# An antibody Fv against a Bacillales deaminase

A lysine projected from a helix of the target, a deaminase from Bacillales, and met both chains of the starting antibody Fv. Every structure and outcome here was computed, and none was measured.

Target sequence: MTKQVVWTNDAPQPVGQYSPATRYGNLLVVGGNGPINHNTGEVVRGNFKEEARLTLKNMQAVIEAGGSSLSNVLKVTVYLANIKDFDEFNEVYSEFFPDVKSAPTRAVVGVAGLWGGISVETECLAVVNEE

Starting design: VH: EVKLEESGGGLVQPGGSMKLSCAASGFTVGNKIFDWVRQSPEKGLEWVAEILSKSFGYAIHYAESVKGRFTVSRDDSKSSVYLQMNSLRAEDTGIYYCSGGTMDYWGQGTLVTVSA VL: QVVLTQSPGIMSASPGEKVTITCSASSSVNLIYWFQQKPGTSPKLWIYSTYSLLSGVPARFRGSGSGTSYSLTISRMEAEDAATYYCQQDTLDTSTFGGGTKLEIK

Predicted starting complex, target first:
């Protein structure tokens, strides 16, 4: 098996030395996603929930391009510029992962800063099921 | 529609006590952070205290200028946040705002005047 | 505790002028919030997390900065922009406001 790079027009394009996701066998590794409009490449500046929703939509698009789905996500890591946005993040997050019984594992951390002055970044691990 | 409404302000003598209330409607209060912020002509906006959401164990923090004299509390079953103010001083005079979320929502304020 | 110093304390601008209000922190902070307040009303969150304009905030407003130096800029002053502006920082257990900048229309 060899490492494969995942690419899509439905999520922001890489602007440096990184890939949207990589895949090895059935394991899909999705890189950091932020609140970027994939058509313009610009950071969307809005209230926290608007930024969180776009971030998760971008992550979903990369997951799907890798041949997986939200239901096949194993782990989500969430980086918040202000940890006090945790509850508002959870409200938006439940739109994407509504079923507590099948939710991925998760870590949410507050950080000293995120690139571009963004308020939230997410990454995930997912599996690609043979079908 | 989200609404915050402060009440309980008025005139009080130095050394006296007063309890402010903040009634919240239009959201589930248990998952919201609340702050008390006061305003005077001399100091502008001054953060007073916060009480965090259930997710943070309802942790409470105070500005140094009020620590030991003020007590913040919440009753989520009544959708209310309170500020108990004791040993009031002239410098505590101002408009007291209740703010919710990460200061997304503000009430209209209630005036507290500490004067002999 | 972080002290926020705003400059200027008061200023006037004619319609169409560029306005810059600064907020200096006594030590490095991650991000700054800006509030607008008009007389007789409560403060409104105006700029979220240094850069992000809240819904209904005109596009002529811009937030910028990092570390200890932050600013709010109005590209072209309008009469409705006359207000007092406050910067604010928030940590895990404390919050502080700048002293405010009163912006008047000439």
């Amino acid at each position: 098996m060899t490492k494969q790079v995942v690419w899509t027009n439905d999520a922001p394009q890489p602007v440096g030395q990184y890939s949207p996701a990589t895949r090895y066998g059935n394991l899909l590794v999705v890189g950091g996603n932020g609140p970027i409009n994939h058509n313009t490449g610009e950071v969307v500046r809005g209230n926290f929930k608007e930024e969180a929703r776009l971030t998760l939509k971008n992550m979903q698009a990369v997951i799907e391009a890798g041949g997986s789905s939200l239901s096949n996500v194993l782990k989500v890591t969430v980086y918040l510029a202000n940890i006090k946005d945790f509850d508002e993040f959870n409200e938006v997050y439940s739109e994407f992962f509504p079923d507590v019984k099948s939710a991925p594992t998760r870590a949410v951390v507050g950080v000293a800063g995120l690139w571009g002055g963004i308020s939230v970044e997410t990454e995930c691990l997912a599996v690609v099921n043979e079908e | 529609e989200v609404k915050l409404e402060e009440s309980g302000g008025g005139l009080v003598q130095p050394g006296g006590s007063m309890k402010l209330s903040c009634a919240a409607s239009g959201f589930t209060v248990g998952n919201k952070i609340f702050d008390w912020v006061r305003q005077s002509p001399e100091k502008g906006l001054e953060w007073v205290a916060e009480i965090l959401s259930k997710s943070f164990g309802y942790a409470i923090h105070y500005a140094e200028s009020v620590k030991g004299r003020f007590t913040v509390s919440r009753d989520d079953s009544k959708s209310s946040v309170y500020l108990q103010m004791n040993s009031l001083r002239a410098e505590d005079t101002g408009i007291y705002y209740c703010s919710g979320g990460t200061m997304d929502y503000w009430g209209q304020g209630t005036l507290v005047t500490v004067s002999a | 505790q972080v002290v926020l110093t705003q400059s200027p304390g008061i200023m006037s601008a004619s319609p169409g002028e560029k306005v810059t209000i600064t907020c200096s922190a006594s030590s490095s902070v991650n991000l700054i919030y800006w509030f607008q307040q008009k007389p007789g009303t409560s403060p409104k969150l105006w700029i979220y997390s240094t850069y992000s304009l809240l819904s209904g905030v005109p596009a002529r407003f811009r937030g910028s900065g990092s570390g200890t130096s932050y600013s709010l800029t109005i590209s072209r002053m309008e009469a409705e922009d006359a207000a007092t502006y406050y910067c604010q920082q928030d940590t895990l257990d404390t919050s502080t406001f700048g002293g405010g900048t009163k912006l008047e229309i000439k």

Numbering is sequential along each chain. Binder residues carry VH or VL, and all others, including that lysine, Lys84, are the target's.

## The acidic helix and neighboring loops

Design 1 combined VH p.Asp104Gln, at an aspartate near the like-charged Glu88, with VL p.Leu92Met, at a leucine grazing Ile83 and Lys84. Predicted affinity roughly matched the start, which remained the working design. The glutamine hydrogen-bonded to Glu88, but the methionine added little and VH Thr102 left Lys84, perhaps offsetting the charge relief.

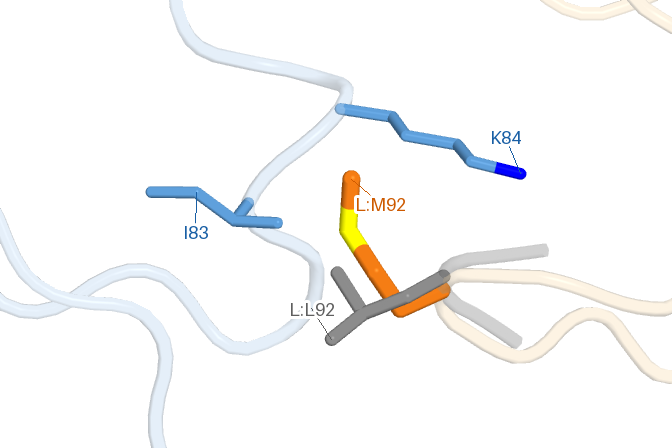
VL p.Leu92Met beside Ile83 and Lys84, with the old side chain gray, the new one orange and target residues blue. Only one of the repeated predictions is pictured each time, with dashes for its possible hydrogen bonds; the discussion ignores those that don't recur across predictions.

Design 2 paired VH p.Ser55Leu with VL p.Tyr48Met. The serine had touched Phe86 and hydrogen-bonded to Asp87; the framework tyrosine had touched Phe48 and hydrogen-bonded to Asp85. Against the working design, the pair was predicted to give a poorer binder. Both replacements still packed, but neither had a hydroxyl for the aspartates, a likely cost.

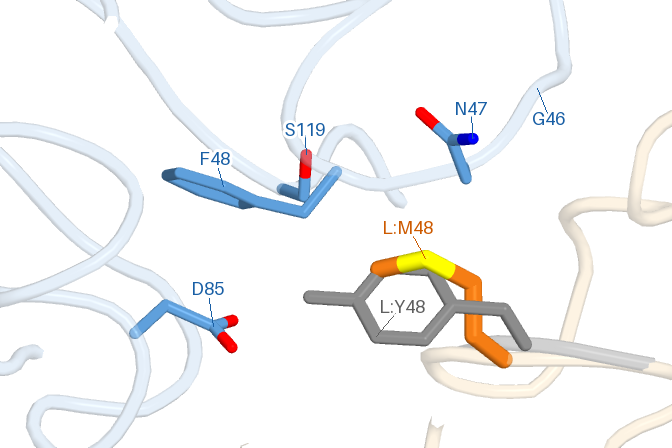
VL p.Tyr48Met near Asn47, Phe48 and Asp85.

Design 3 tried VH p.Ser55Thr at the same serine, plus VL p.Asn30Ala, whose asparagine had hydrogen-bonded to the backbone of Ala81, Val111 and Ala112. This binder was expected to bind far more weakly. Threonine preserved the serine's contacts while alanine only brushed Ala112, suggesting that the lost backbone bonds mattered most.

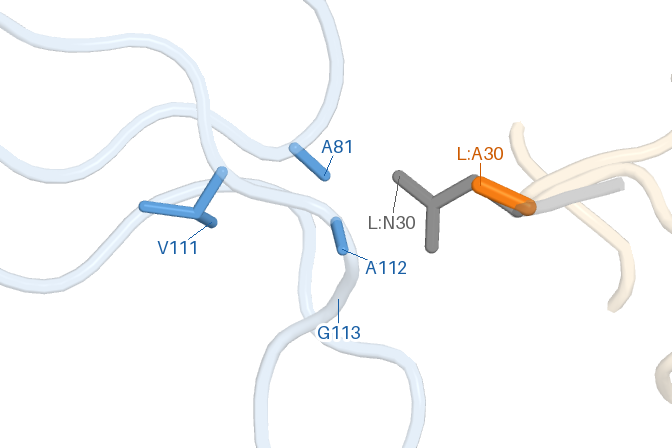
VL p.Asn30Ala near Ala81, Val111 and Ala112.

## Around Lys84 and Glu91

Design 4 brought together VH p.Lys32Arg, VH p.Leu52Met and VL p.Leu31Gln. The old residues had, respectively, formed a salt bridge with Glu91, grazed Lys84 and rested on Ala81. Put simply, the modelled binder stuck more tightly, and it became the working design. Arginine kept the bridge despite nearing the positive Lys49, methionine packed on Lys84, and glutamine skimmed Ala81 and Asn82. Covering the lysine's hydrocarbon stem may have helped, though no change was isolated.

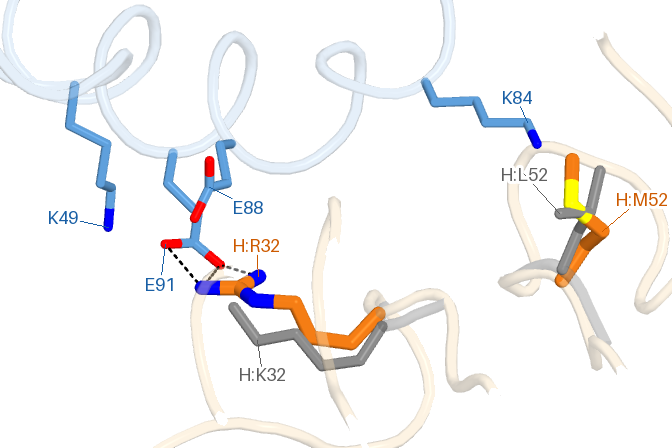
VH p.Lys32Arg and VH p.Leu52Met among Lys49, Lys84, Glu88 and Glu91.

Design 5 made only VH p.Thr102Val, at a CDR-H3 threonine lying against Lys84. Predicted binding was essentially unchanged, and the working design stood. The similarly shaped valine packed there too, so the hydroxyl seemed dispensable.

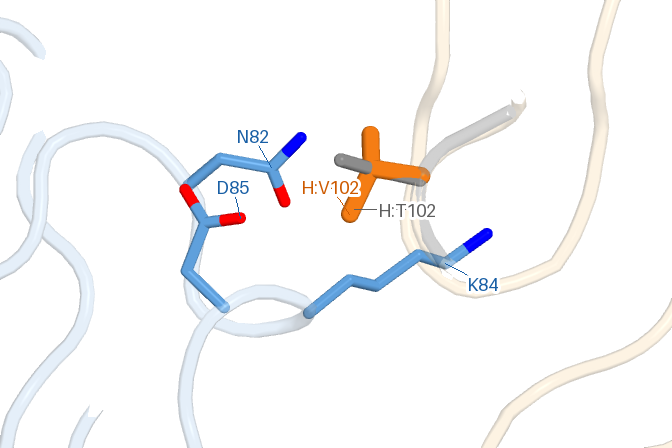
VH p.Thr102Val beside Asn82, Lys84 and Asp85.

Design 6, VH p.Arg32Lys, reverted the arginine that bridged to Glu91 near Lys49. The variant was predicted to bind about the same, and arginine stayed. Lysine also made the bridge, so design 4's gain probably came from one or both of its other changes.

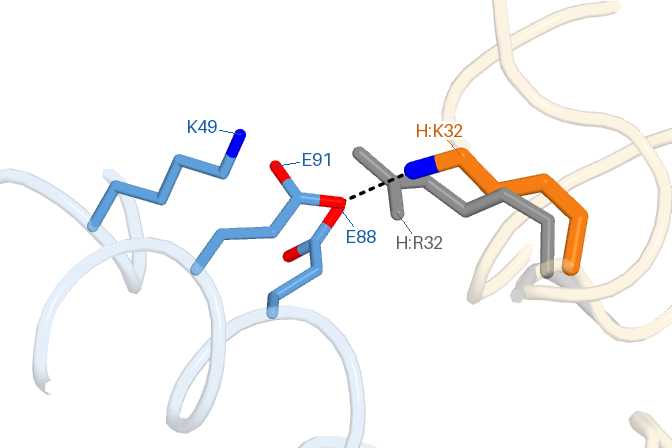
VH p.Arg32Lys near Lys49, Glu88 and Glu91.

## The Ala112 and Gly117 loops

Design 7 combined VH p.Asn31Gly, VL p.Asn30Asp and VL p.Leu54Trp, at residues that had grazed Asp87, packed on Ala112 and packed on Asn47, respectively. Predicted affinity decreased relative to the working design. All the replacements kept those contacts, which left the loss unexplained.

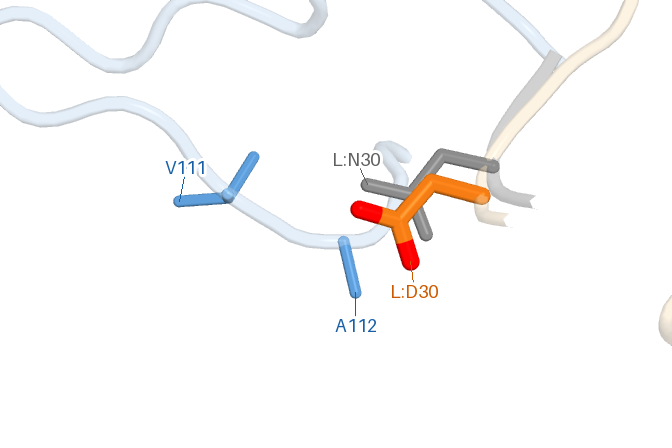
VL p.Asn30Asp beside Val111 and Ala112.

Design 8 was VL p.Tyr51Val, at a CDR-L2 tyrosine resting on Gly117. It was predicted to give a better binder and was carried forward. Valine still touched Gly117, and VL Gln31 gained a hydrogen bond to the Ala81 backbone. VL Tyr48 traded Phe48 and Asp85 for the Gly46 backbone, while VL Ser52 let go of Glu51. The smaller side chain may have let VL settle differently against these loops.

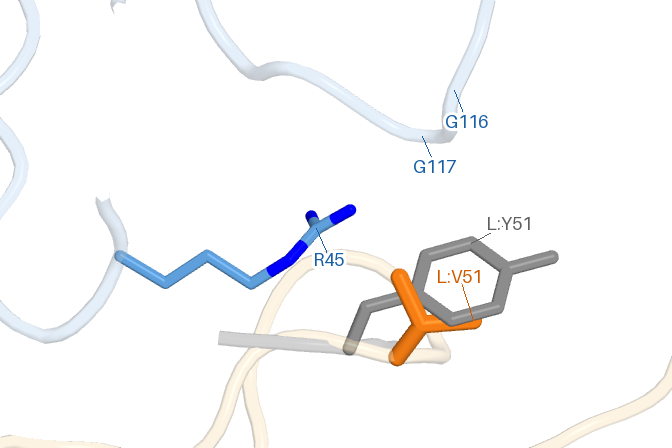
VL p.Tyr51Val near Arg45, Gly116 and Gly117.

## The VL face, from Lys84 to Gly46

Design 9 paired VL p.Asp90Trp with VL p.Leu92Phe. Both old residues only skimmed Lys84 and its neighbors in this model, although the aspartate had formed a salt bridge with it at the start. This binder was expected to bind much more weakly. Tryptophan packed on Lys84 and the phenylalanine's backbone bonded to it, but VL Gln31 and VL Tyr48 lost bonds to the target backbone. Replacing an acid beside the lysine with a bulky ring was the likelier cause.

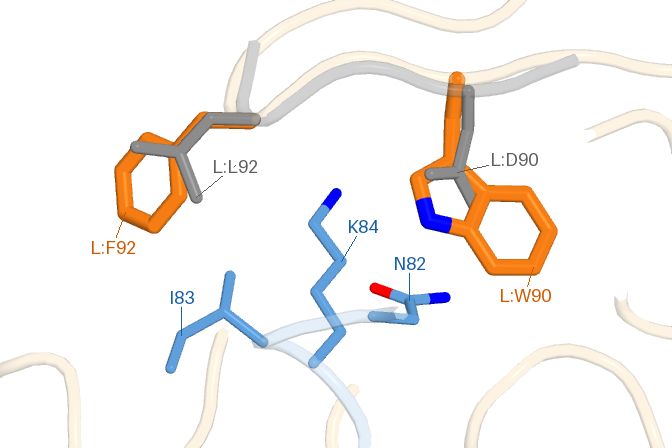
VL p.Asp90Trp and VL p.Leu92Phe beside Asn82, Ile83 and Lys84.

Design 10 made VL p.Tyr48Gln and VL p.Ser55Val. The tyrosine had hydrogen-bonded to Glu51 and the backbone of Gly46 and Asn47; the serine had met Gly46 backbone to backbone. The modelled binder stuck less tightly. Valine kept the serine's contacts, but glutamine held only Glu51, suggesting that the tyrosine's reach mattered.

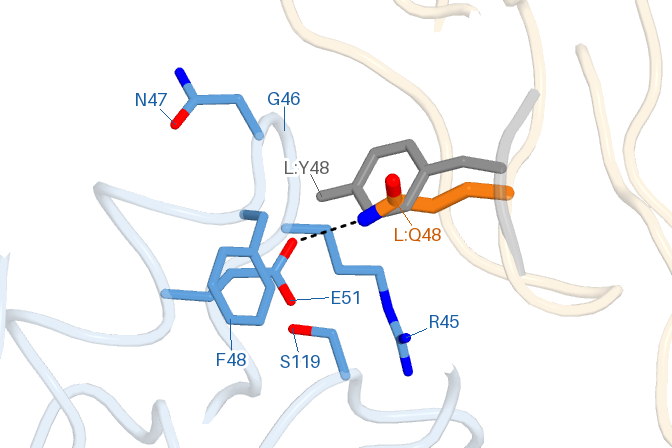
VL p.Tyr48Gln near Gly46, Asn47 and Glu51.

Design 11 tried VL p.Tyr48Trp at that tyrosine, with VH p.Ile33Leu, which had packed on Lys84, and VL p.Ser49Val, which had hydrogen-bonded to the Gly117 backbone. Predicted binding deteriorated. Leucine kept its contact and tryptophan packed broadly, but the tyrosine's and serine's hydrogen bonds vanished. Extra surface apparently could not replace them.

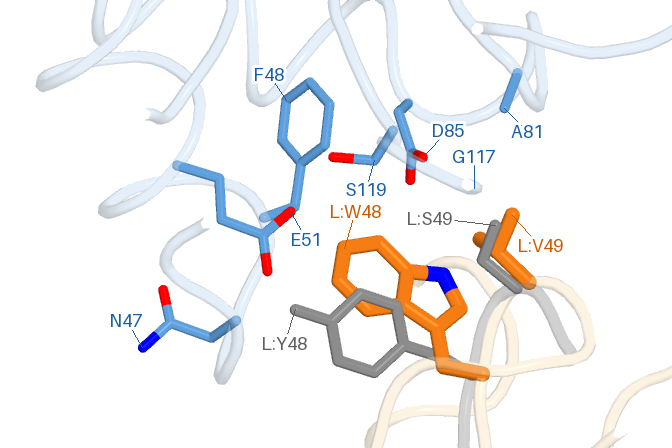
VL p.Tyr48Trp and VL p.Ser49Val among Asn47, Phe48, Glu51 and Gly117.

## Ile83 to Glu88 and the adjoining loops

Design 12 combined VH p.Thr102Val, VH p.Asp104Glu and VL p.Leu92Tyr. The threonine had touched Lys84 and by now hydrogen-bonded to Asp85, the aspartate lay near Glu88, and the leucine grazed Ile83 and Lys84. The variant was predicted to bind worse. Tyrosine packed on Ile83, but valine lost the Asp85 bond, and the longer glutamate may have sharpened the repulsion with Glu88.

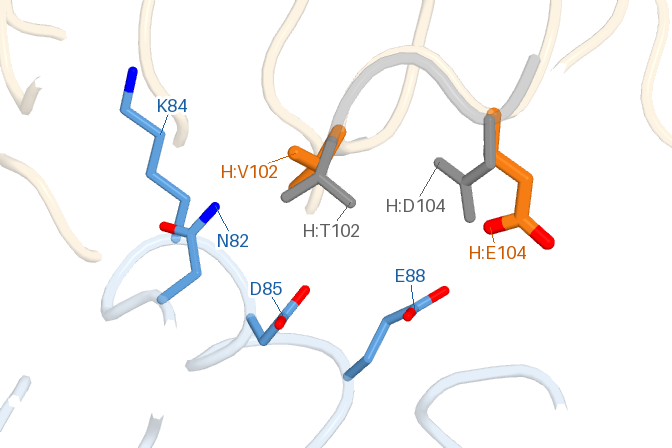
VH p.Thr102Val and VH p.Asp104Glu near Lys84, Asp85 and Glu88.

Design 13 made VH p.Phe56Tyr, VL p.Ser52Arg and VL p.Thr91Leu. The phenylalanine had packed on Ile83 and Phe86, the serine had hydrogen-bonded to Arg45, and the threonine's backbone had bonded to Lys84. Predicted affinity fell sharply. Leucine kept its backbone bond, but tyrosine exchanged hydrophobic packing for a bond to the Ile83 backbone, and arginine left Arg45 for Val43 and Gly116. Either loss could have been responsible.

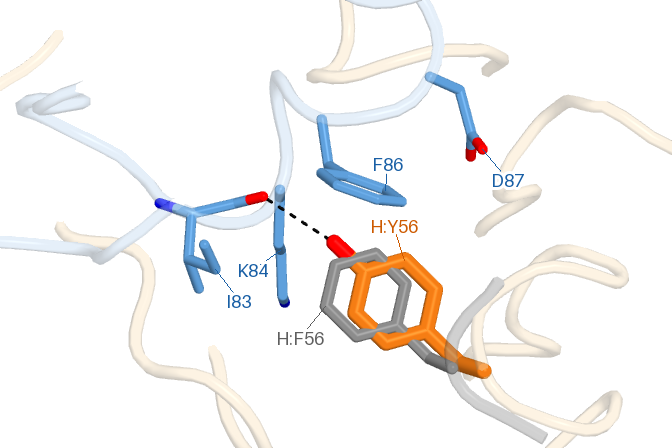
VH p.Phe56Tyr beside Ile83, Lys84 and Phe86.

Design 14 repeated VH p.Thr102Val, beside Lys84 and Asp85, and VL p.Leu92Tyr, beside Ile83 and Lys84, leaving VH Asp104 alone. The pair was predicted to give a better binder and became the working design. Valine stayed on Lys84, while tyrosine packed on Ile83 and bonded to Lys84 through its backbone. Valine alone had been neutral earlier, so tyrosine probably supplied the gain. The comparison also traced design 12's loss to its glutamate.

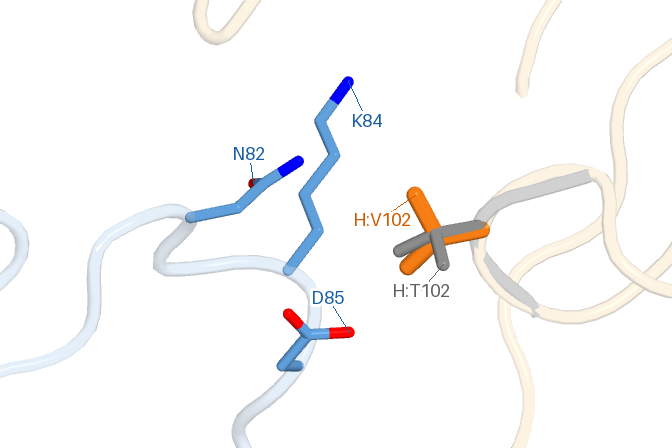
VH p.Thr102Val near Asn82, Lys84 and Asp85.

Design 15 combined VH p.Asn31Thr, VH p.Met52Glu and VH p.Ser53Arg. The old residues had, respectively, brushed Asp87 and Glu91, packed on Lys84 and hydrogen-bonded to Asp87. This binder was expected to bind far more weakly. It could not be placed reliably, so contacts offered no explanation, even though the new charges looked complementary to Lys84 and Asp87.

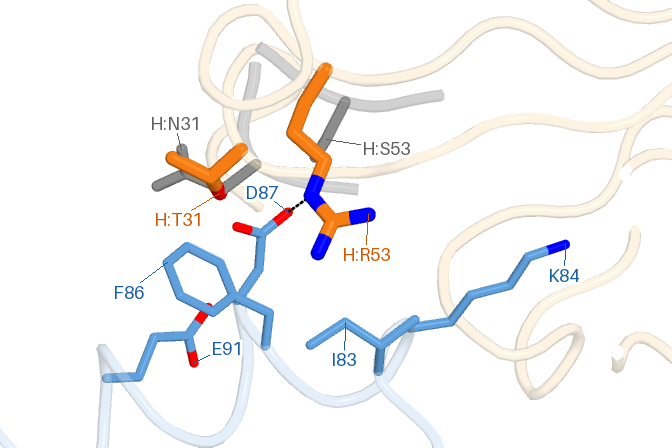
VH p.Ser53Arg and VH p.Asn31Thr near Lys84, Asp87 and Glu91.

Design 16 made VH p.Ser53Thr, VL p.Asn30Ser and VL p.Ser49Asp, at residues that had bonded to Asp87, packed on Ala112 and bonded to the Gly117 backbone, respectively. The modelled binder stuck less tightly. The first two replacements kept their contacts. Aspartate swapped Gly117 for Ser119 and sat near the like-charged Asp85, a plausible penalty.

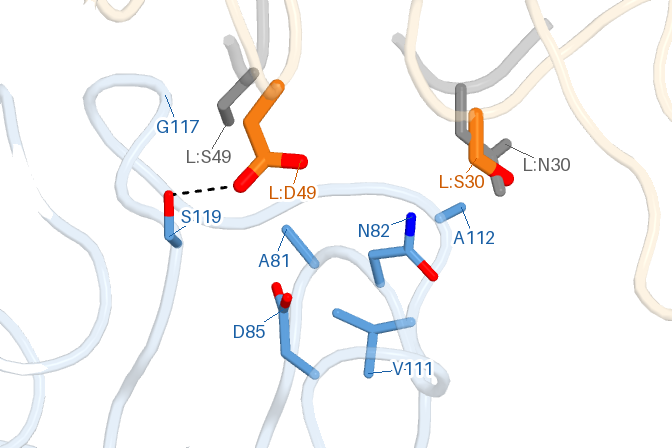
VL p.Ser49Asp and VL p.Asn30Ser near Asp85, Ala112, Gly117 and Ser119.

## The whole interface

Design 14 was the best overall, with a confidently modelled interface and far better predicted binding than the start. It carried VH p.Lys32Arg, p.Leu52Met and p.Thr102Val, and VL p.Leu31Gln, p.Tyr51Val and p.Leu92Tyr.

Final design: VH: EVKLEESGGGLVQPGGSMKLSCAASGFTVGNRIFDWVRQSPEKGLEWVAEIMSKSFGYAIHYAESVKGRFTVSRDDSKSSVYLQMNSLRAEDTGIYYCSGGVMDYWGQGTLVTVSA VL: QVVLTQSPGIMSASPGEKVTITCSASSSVNQIYWFQQKPGTSPKLWIYSTVSLLSGVPARFRGSGSGTSYSLTISRMEAEDAATYYCQQDTYDTSTFGGGTKLEIK

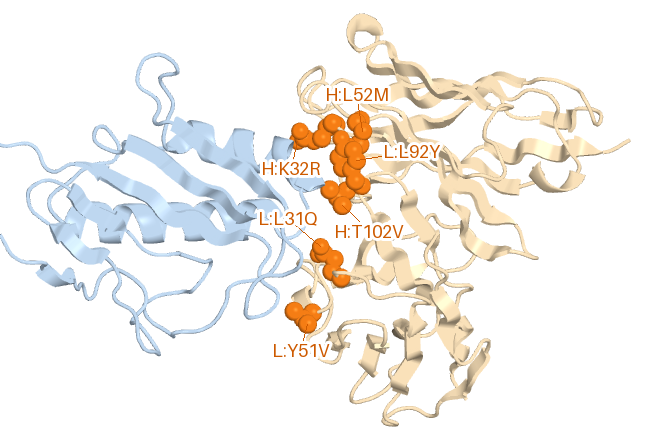
The final complex, with the target pale blue, the binder pale orange and changed side chains as orange spheres.

The predictions favored enclosing Lys84, with acids at VH 50 and VL 90 for its charge and nonpolar side chains at VH 33, 52 and 102 for its stem. They favored aromatic packing on Ile83 from VH Phe56 and VL Tyr92, serines at VH 53 and 55 for Asp87, and either lysine or arginine at VH 32 for Glu91. Along the loops, they favored a compact valine at VL 51 and hydrogen bonding from VL Gln31, Tyr48, Ser49 and Ser52, with asparagine retained at VL 30.

They disfavored a longer acid facing Glu88 and, less certainly because those changes came in groups, an acid near Asp85, bulk at VL 90, new charges in CDR-H2, and trading hydroxyl bonds for nonpolar surface at VL 48, VL 49 or VH 55.